The starting design is a nanobody that sits against a largely helical face of its target, nucleoside 2-deoxyribosyltransferase. What is described here as an effect on binding is a prediction made by computation, and the structures too are computed, not measured.

Target sequence: MKIYFSHPTFTFRTDTEEFCIKMIREKFNDIEKIFNPLKYGLKHDVRSFIHESDAVVGMAISEKFTFLVQNEMKEGKKWGADLYTIRVQNKEKIGEIEEGMPKEIQKLSKEESDKFTNELMKKNRESFWSLLLGKHGSRF

Starting nanobody: QVQLQESGGGLVQAGGSLRLSCVASGRISIYDLMVWFRQAPGKERKFVAAIYVDSTNYAESVKGRFTISRDNAKNTVHLQMNSLKPEDTAVYYCHSLAFSTGPQYWGKGTQVTVSS

Predicted structure:
């Protein structure tokens, strides 16, 4: 079973990301591969990974799907993947994996996603830079 | 598709100043992370400075000497480099990352050479 983990780039290299990957491994049997966008960089067409996947697990933050996540989930469904959602309120409040793409979760536009991302970065500015740059200062 | 072009490099004596520019050919917003990296011959590419919206970050080796800034109207990011040292000699690269959409882009680099 191949799984694409769709989550916002500001969650890359976080404890939340790691915990969600653990939840995916515990939920699904016979996992052949978890496609985590962190590992592939921007030189790869992630659409091909989504198209290969039997399931797409999308992360919703504060009851919102970012523009990136909602589009990846829609692409997966179009190509026959089953959809799942993890609701994350904060690093200490992460819901169980739910089937589908719940209708009550807000789908942000590109502009709304940019503003939402900036608001989260403001609250965690020091942590943001530390996580983003990593130990060697060049993690992009 | 965005293309990044650096300029403003050159040869300068130690203690001098240079101002680097990075011009983007496509859609760049204040919500794109903009980063300067540098690479000395035979060494790995290293972080120099970054700007996101109104927040900035610097490598310890350049704090107080270098200043990153953004001109959104011109799709341009600058790196003001003061009190230059021979160890600042490198190719300087501009880099962008769109958090909401995911793409990353690199410029071709501009050479900075600081002589004793």
């Amino acid at each position: 079973m191949k799984i694409y983990f769709s989550h916002p780039t500001f969650t890359f290299r976080t404890d939340t990301e790691e915990f969600c990957i653990k939840m995916i491994r515990e939920k699904f049997n016979d996992i052949e591969k978890i496609f985590n966008p962190l590992k592939y960089g921007l030189k790869h067409d992630v659409r091909s990974f989504i198209h290969e996947s039997d399931a797409v697990v999308g992360m919703a933050i504060s009851e919102k799907f970012t523009f990136l996540v909602q589009n990846e989930m829609k692409e997966g469904k179009k190509w026959g993947a089953d959809l799942y959602t993890i609701r994350v309120q904060n690093k200490e409040k992460i819901g169980e994996i739910e089937e589908g793409m719940p209708k009550e979760i807000q789908k942000l536009s590109k502009e709304e996603s940019d503003k939402f991302t900036n608001e989260l970065m403001k609250k965690n500015r020091e942590s943001f830079w530390s996580l983003l740059l990593g130990k060697h200062g060049s993690r992009f | 598709q965005v293309q990044l072009q650096e300029s403003g490099g050159g040869l300068v004596q130690a203690g001098g100043s240079l101002r680097l520019s990075c011009v983007a050919s496509g859609r760049i917003s204040i919500y794109d992370l903009m980063v300067w990296f540098r690479q000395a011959p035979g060494k790995e590419r290293k972080f120099v400075a970054a700007i996101y919206v109104d927040s900035t970050n610097y490598a310890e080796s350049v704090k107080g000497r270098f200043t990153i800034s953004r001109d959104n109207a011109k799709n341009t990011v600058h790196l003001q480099m003061n009190s230059l040292k021979p160890e600042d000699t490198a190719v300087y690269y501009c880099h962008s990352l769109a958090f909401s959409t995911g793409p990353q882009y690199w410029g071709k680099g501009t050479q900075v050479t600081v002589s004793s």

Residues are numbered sequentially along each chain, not by an antibody scheme. In the binder's CDR1, Y31 lies against the target's D114, K115 and N118, while L33 meets W129, L132 and F140. In CDR2, Y52, S55 and N57 gather around the target's W129. In CDR3, F99 rests among the target's T9, T117, F128 and L132, and S100 hydrogen bonds to D114 and L68. The framework residues F37 and F47 touch the target's F140 and L133, respectively. Each design below is made from the best one so far, the incumbent, and compared with it.

The first design makes two CDR3 mutations, G102A and Q104G, and predicted affinity is essentially unchanged. Position 102 has no lasting contact with the target as either glycine or alanine. Removing the Q104 side chain gives up its packing on the target's loop residue L42, and the backbone hydrogen bond from the binder's S100 to the target's L68 also goes. Those contacts seem to be worth little here. The starting design remains the incumbent.

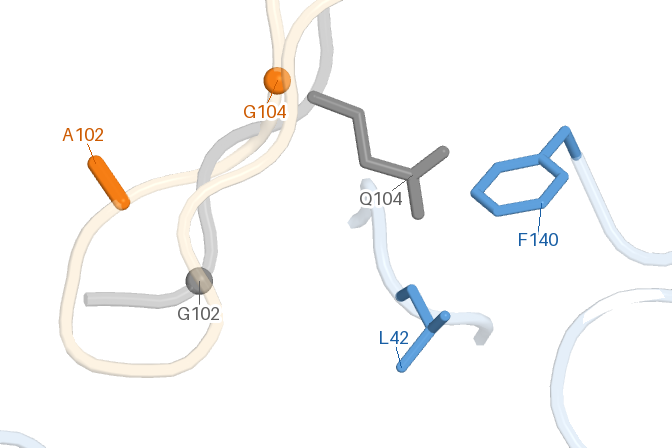
The binder's Q104G and G102A near the target's L42 and F140, with old side chains in gray, new ones in orange and target residues in blue. The close-ups each come from a single predicted structure, whose polar contacts are dashed; some don't hold up in repeat predictions, and the text doesn't count them.

Y52L, in CDR2, is predicted to diminish binding. The tyrosine packs against the target's N118, M121, F128 and W129 and hydrogen bonds to the backbone of N118. With leucine there is no reliable pose, so the new contacts cannot be read. Leucine is still hydrophobic, but it is shorter and has neither a flat ring nor a hydroxyl, which suggests that this site asks for more than a greasy side chain.

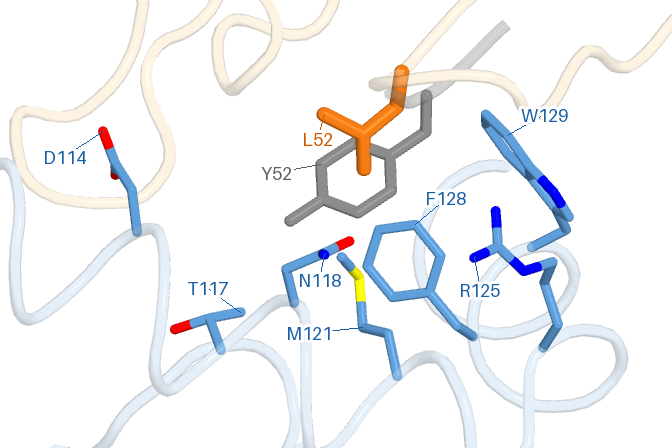
Y52L with the target's N118, M121, F128, W129 and their neighbors.

Pairing Y52E with S100N gives a much lower predicted affinity, and the binder cannot be placed with confidence. Glutamate would bring a negative charge to the mostly nonpolar surface that the tyrosine covers. Asparagine changes the CDR3 residue that hydrogen bonds to the target's D114 and, through its backbone, to L68. Either mutation could be costly, and their shares cannot be separated.

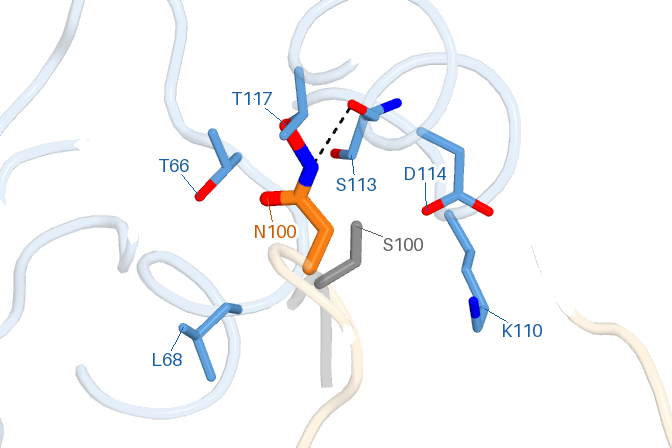
S100N with the target's L68, K110, S113, D114 and T117.

The next design carries I51V and S55V in CDR2, and its predicted affinity is lower, again without a dependable pose. The binder's I51 only grazes the target's W129, whereas S55 both packs against it and hydrogen bonds to it. Valine has no hydroxyl to make that bond, which is one possible cost. Shortening I51 might also alter how the loop is supported.

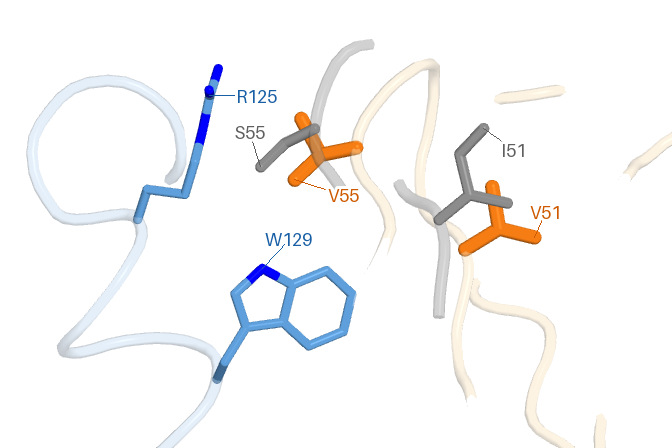
S55V and I51V beside the target's R125 and W129.

S100Q, in CDR3, is predicted to boost binding. The serine's hydrogen bonds to the target's D114 and L68 give way to a different set of contacts: glutamine packs against F67, K110 and S113 and hydrogen bonds to T117. Its extra length probably lets the carbon part of the side chain lie along the target while the amide reaches a polar partner. The binder's V35 loses touch with the target's F140, but the net effect is favorable, and this design becomes the incumbent.

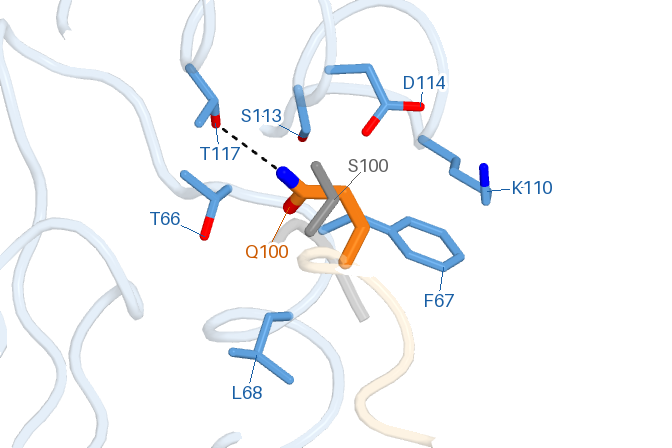
S100Q among the target's F67, L68, K110, S113, D114 and T117.

With N57D in CDR2 and P103N in CDR3, predicted affinity is higher again. The mutated residues' own contacts do not explain it, since aspartate packs on the target's W129 as asparagine does, and position 103 makes no persistent contact in either form. Nearby, the backbone of the binder's T56 gains a hydrogen bond to the target's R125, and the binder's Q104 gains one to the backbone of L42, while the binder's H95 leaves the target's F140. The loops may be settling differently, though neither mutation can be credited alone. Both are carried forward with Q100.

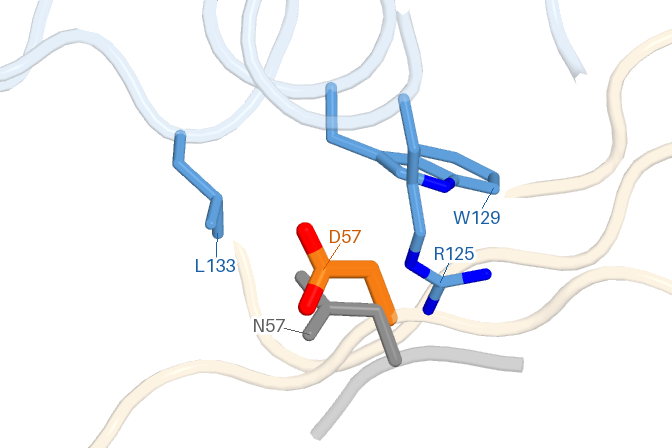
N57D next to the target's R125, W129 and L133.

Y52I together with Q100S is predicted to diminish binding sharply, and no convincing pose emerges. In the incumbent, Y52 packs on the target's T117, N118, M121, F128 and W129, a broad patch that a short, branched isoleucine is unlikely to cover. Returning position 100 to serine also removes the glutamine, which by now hydrogen bonds to both T117 and the backbone of S113 on the target. The single mutations already seen at these positions suggest that both changes contribute.

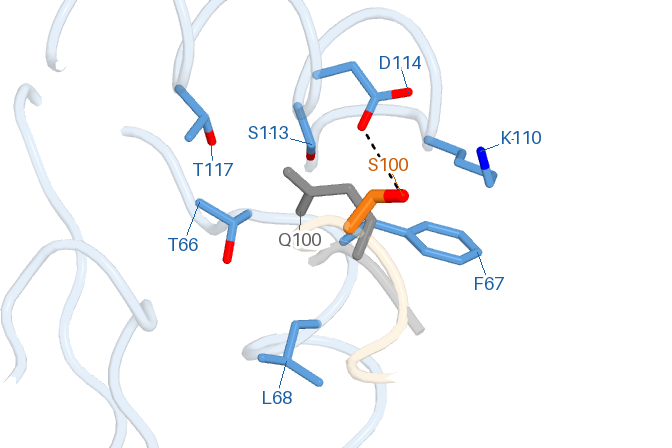
Q100S with the target's F67, K110, S113, D114 and T117.

For the CDR2 pair Y52N and T56Y, predicted affinity is far lower, and the complex has no trustworthy arrangement. Asparagine is small and polar, and would offer little of the surface that tyrosine presents to the target's M121 and F128. The binder's T56 bonds to the target's R125 through its backbone, which a new side chain need not disturb. Suspicion therefore falls on position 52, although this design alone cannot settle the matter.

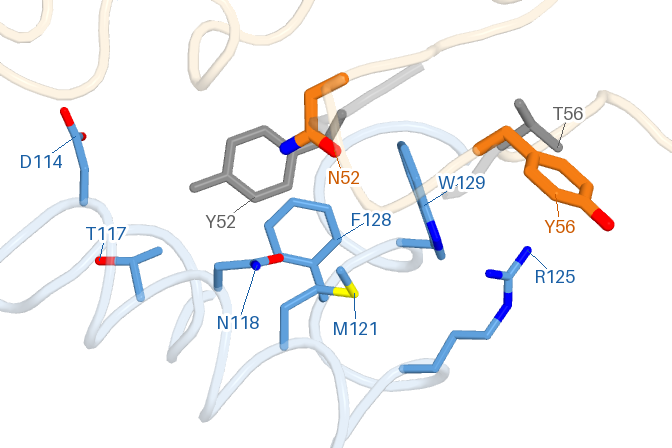
Y52N and T56Y laid onto the incumbent's pose, near the target's N118, M121, R125, F128 and W129.

Introducing two arginines, Y31R in CDR1 and G102R in CDR3, is predicted to diminish binding. R31 forms a salt bridge with the target's D114 but lacks the tyrosine's packing on K115. Where G102 only brushes the target's L42 and L68, R102 packs on F12, P37 and L68, hydrogen bonds to T9 and the backbone of H7, and forms a salt bridge with E72.

However, the pose shifts. The binder's L97 gains packing on the target's T9 and F12, and its F99 gains a backbone hydrogen bond to T9, but the binder's L33, F99 and Q100 lose the target's L132, F128 and F67, respectively. The new contacts apparently do not repay the lost hydrophobic packing, so an attractive salt bridge has to be judged with the rest of the interface in view.

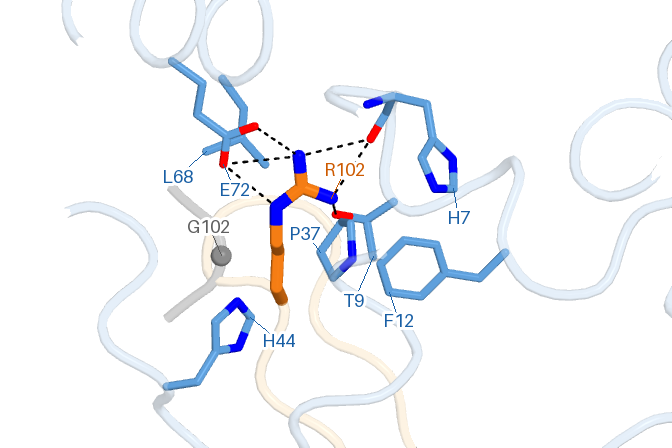
G102R among the target's H7, T9, F12, P37, L68 and E72.

Y52R with T56I yields a much lower predicted affinity and no reliable placement. Arginine is long enough to reach the surface that Y52 covers, but it is flexible and would put a positive charge near the target's M121 and F128. Isoleucine at 56 changes a residue whose bond to the target's R125 comes from the backbone. Losing the tyrosine is the likelier cause, though the two are not tested apart.

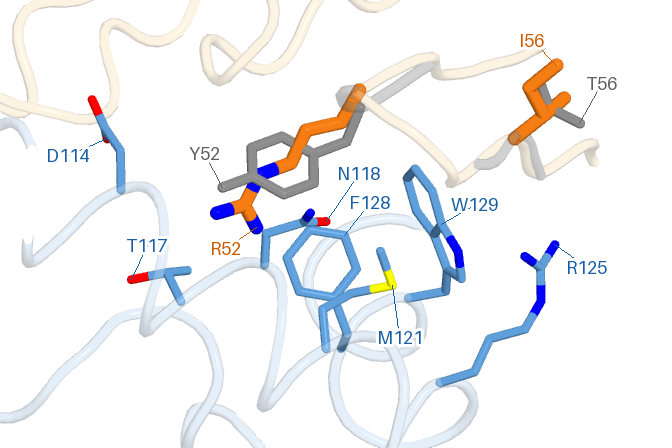
Y52R and T56I overlaid on the incumbent's pose, with the target's N118, M121, R125, F128 and W129.

Combining Y31K and Y52W is predicted to diminish binding greatly, leaving the pose uncertain. Lysine could in principle pair with the target's D114, but it gives up the ring that lies against D114 and K115. Tryptophan keeps position 52 aromatic, yet its larger ring system may not fit the space between the target's N118, M121 and F128. Because both positions change, this only hints that aromatic character at 52 is insufficient.

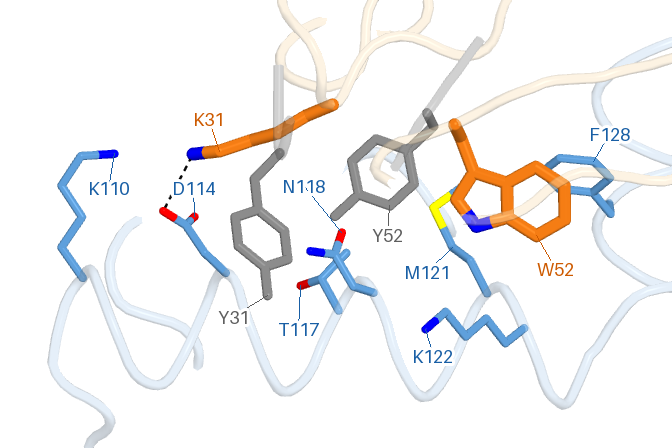
Y52W and Y31K with the target's D114, T117, N118, M121, K122 and F128.

When L33Y and Q100L are made together, predicted affinity is far lower and no confident model of the complex results. The binder's L33 lies against the target's W129, L132 and F140, where a bulkier tyrosine might crowd the interface. Leucine at 100 could offer nonpolar packing but cannot make the glutamine's side-chain hydrogen bonds to the target's S113 and T117. Both explanations are plausible, and neither is isolated.

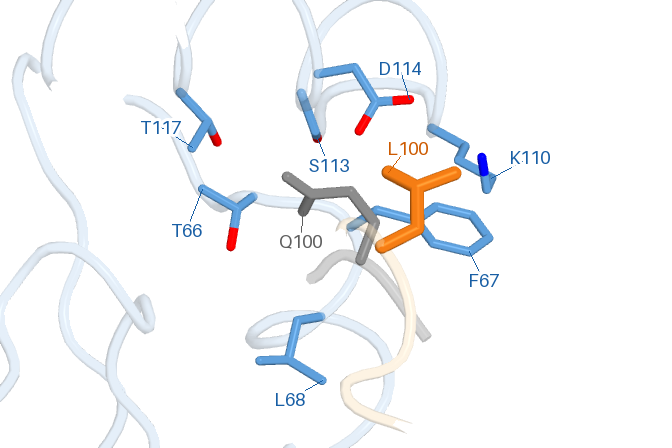
Q100L placed on the incumbent's pose, beside the target's F67, K110, S113 and T117.

T56Y on its own leaves predicted affinity about where it is. Tyrosine keeps the backbone hydrogen bond to the target's R125 and adds no contact through its ring, so the incumbent stands. This neutral result is a useful control: it points to Y52N as the main source of the loss when those two mutations are combined.

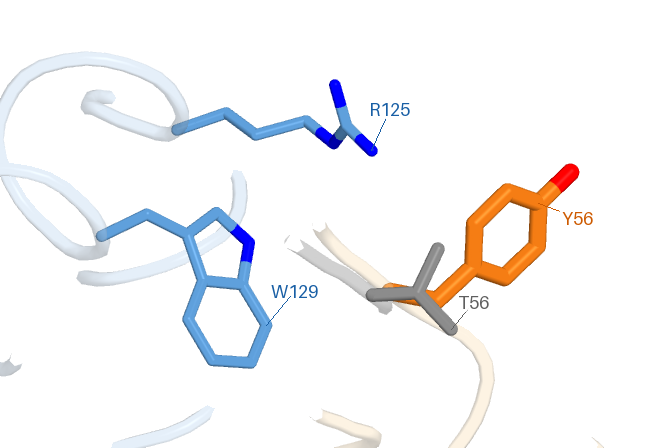
T56Y near the target's R125 and W129.

T56Y accompanied by D57F is predicted to boost binding. Y56 again holds the target's R125 through its backbone. Whereas aspartate at 57 packs only on the target's W129, phenylalanine contacts M121, R125, F128, W129 and L132. Since T56Y alone is neutral, the gain can reasonably be assigned to F57, whose ring probably fills a hydrophobic patch that a small charged residue leaves exposed.

The surrounding contacts rearrange as well. The binder's F47 picks up the target's W129, A50 moves from W129 to L132, and F99 gains L131, while the binder's L33 and Q104 lose their packing on L132 and L42, respectively. This design is the new incumbent, carrying Y56 and F57 along with Q100 and N103.

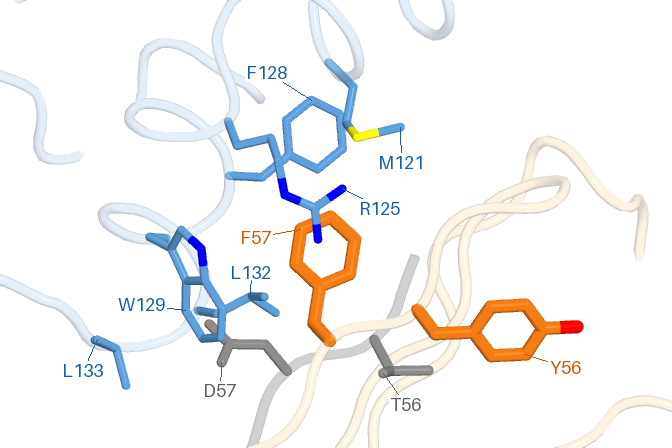
D57F and T56Y against the target's M121, R125, F128, W129, L132 and L133.

On this background, Y52R with L97T makes predicted affinity much lower, with no dependable pose. Y52 still covers the target's T117, N118, M121 and F128, and the binder's L97, in CDR3, packs on L131. Both mutations put a more polar residue against nonpolar surface, so either could matter. Having F57 nearby evidently does not rescue the pair.

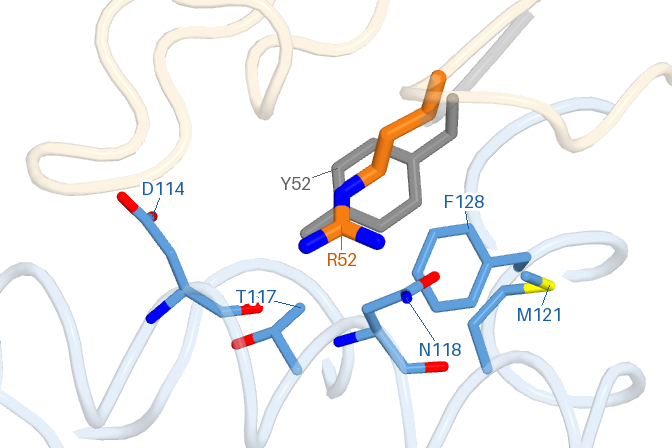
Y52R superimposed on the incumbent's pose, with the target's D114, T117, N118, M121 and F128.

L33I in CDR1 and D54N in CDR2 are together predicted to diminish binding severely, and the binder's position is again unresolved. L33 now makes only glancing contact with the target's L131 and L132, while D54 forms a salt bridge with the target's K122. Asparagine keeps roughly the shape of aspartate but removes the charge, and isoleucine moves a branch closer to the backbone. The lost salt bridge is a natural suspect, but a change in local packing cannot be excluded.

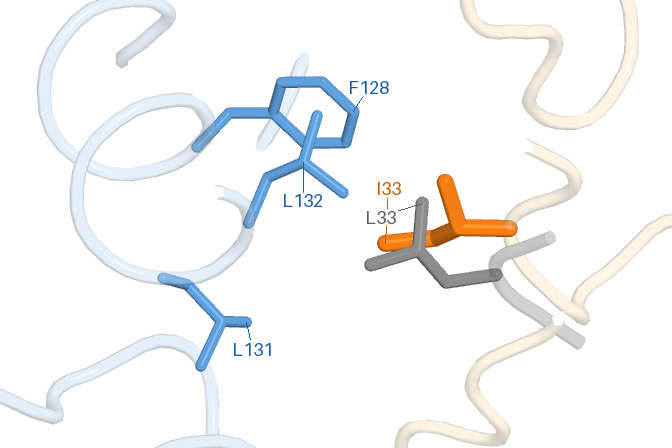
L33I beside the target's F128, L131 and L132.

With F99M and T101Q in CDR3, predicted affinity is lower. Methionine retains the backbone hydrogen bond to the target's T9 and the packing on F10, but loses the phenylalanine's packing on T9, T117, F128 and L131. Position 101 stays peripheral, with threonine skimming the target's L68 and glutamine skimming L68 and K110. The binder's L97 and Y105 gain contacts with the target's T9 and L42, but its V35, F47 and A50 all lose L132. The pattern suggests that the ring at 99 helps seat the wider interface, although T101Q is not tested separately.

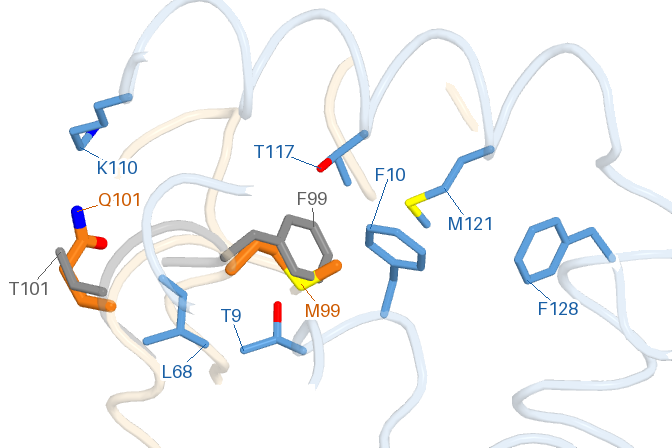
F99M and T101Q with the target's T9, F10, L68, K110, T117, M121 and F128.

The best design overall carries T56Y, N57F, S100Q and P103N relative to the start, with position 57 reaching phenylalanine by way of aspartate. Its predicted affinity is much higher than that of the starting design, and the modelled interface is of moderate confidence.

Final nanobody: QVQLQESGGGLVQAGGSLRLSCVASGRISIYDLMVWFRQAPGKERKFVAAIYVDSYFYAESVKGRFTISRDNAKNTVHLQMNSLKPEDTAVYYCHSLAFQTGNQYWGKGTQVTVSS

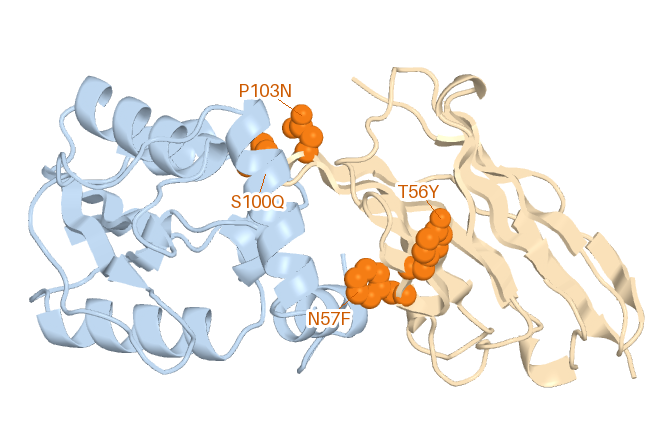
The whole final complex, with the target in pale blue, the binder in pale orange and the side chains that differ from the start as orange spheres.

For this target, the predictions favor aromatic rings spread over the helical surface around its M121, F128, W129, L131 and L132. On the binder, that means tyrosine at 52, phenylalanine at 57 and probably phenylalanine at 99, with V35, F47 and A50 adding packing on the target's L132. At the polar edge they favor glutamine at 100, long enough to pack on the target's F67 and K110 while hydrogen bonding to S113 and T117. An acidic residue at 54, facing the target's K122, looks worth keeping, though that evidence comes from a paired change. Position 56 bonds through its backbone and accepts either threonine or tyrosine, and the separate value of N103 is unknown.

The clearest thing to avoid is replacing Y52: every design that does so has lower predicted affinity, whether the substitute is aliphatic, polar, charged or a larger aromatic, although only leucine is tested alone. The predictions also counsel caution about changing L33 or S55, and about adding charged contacts that come at the expense of the hydrophobic packing.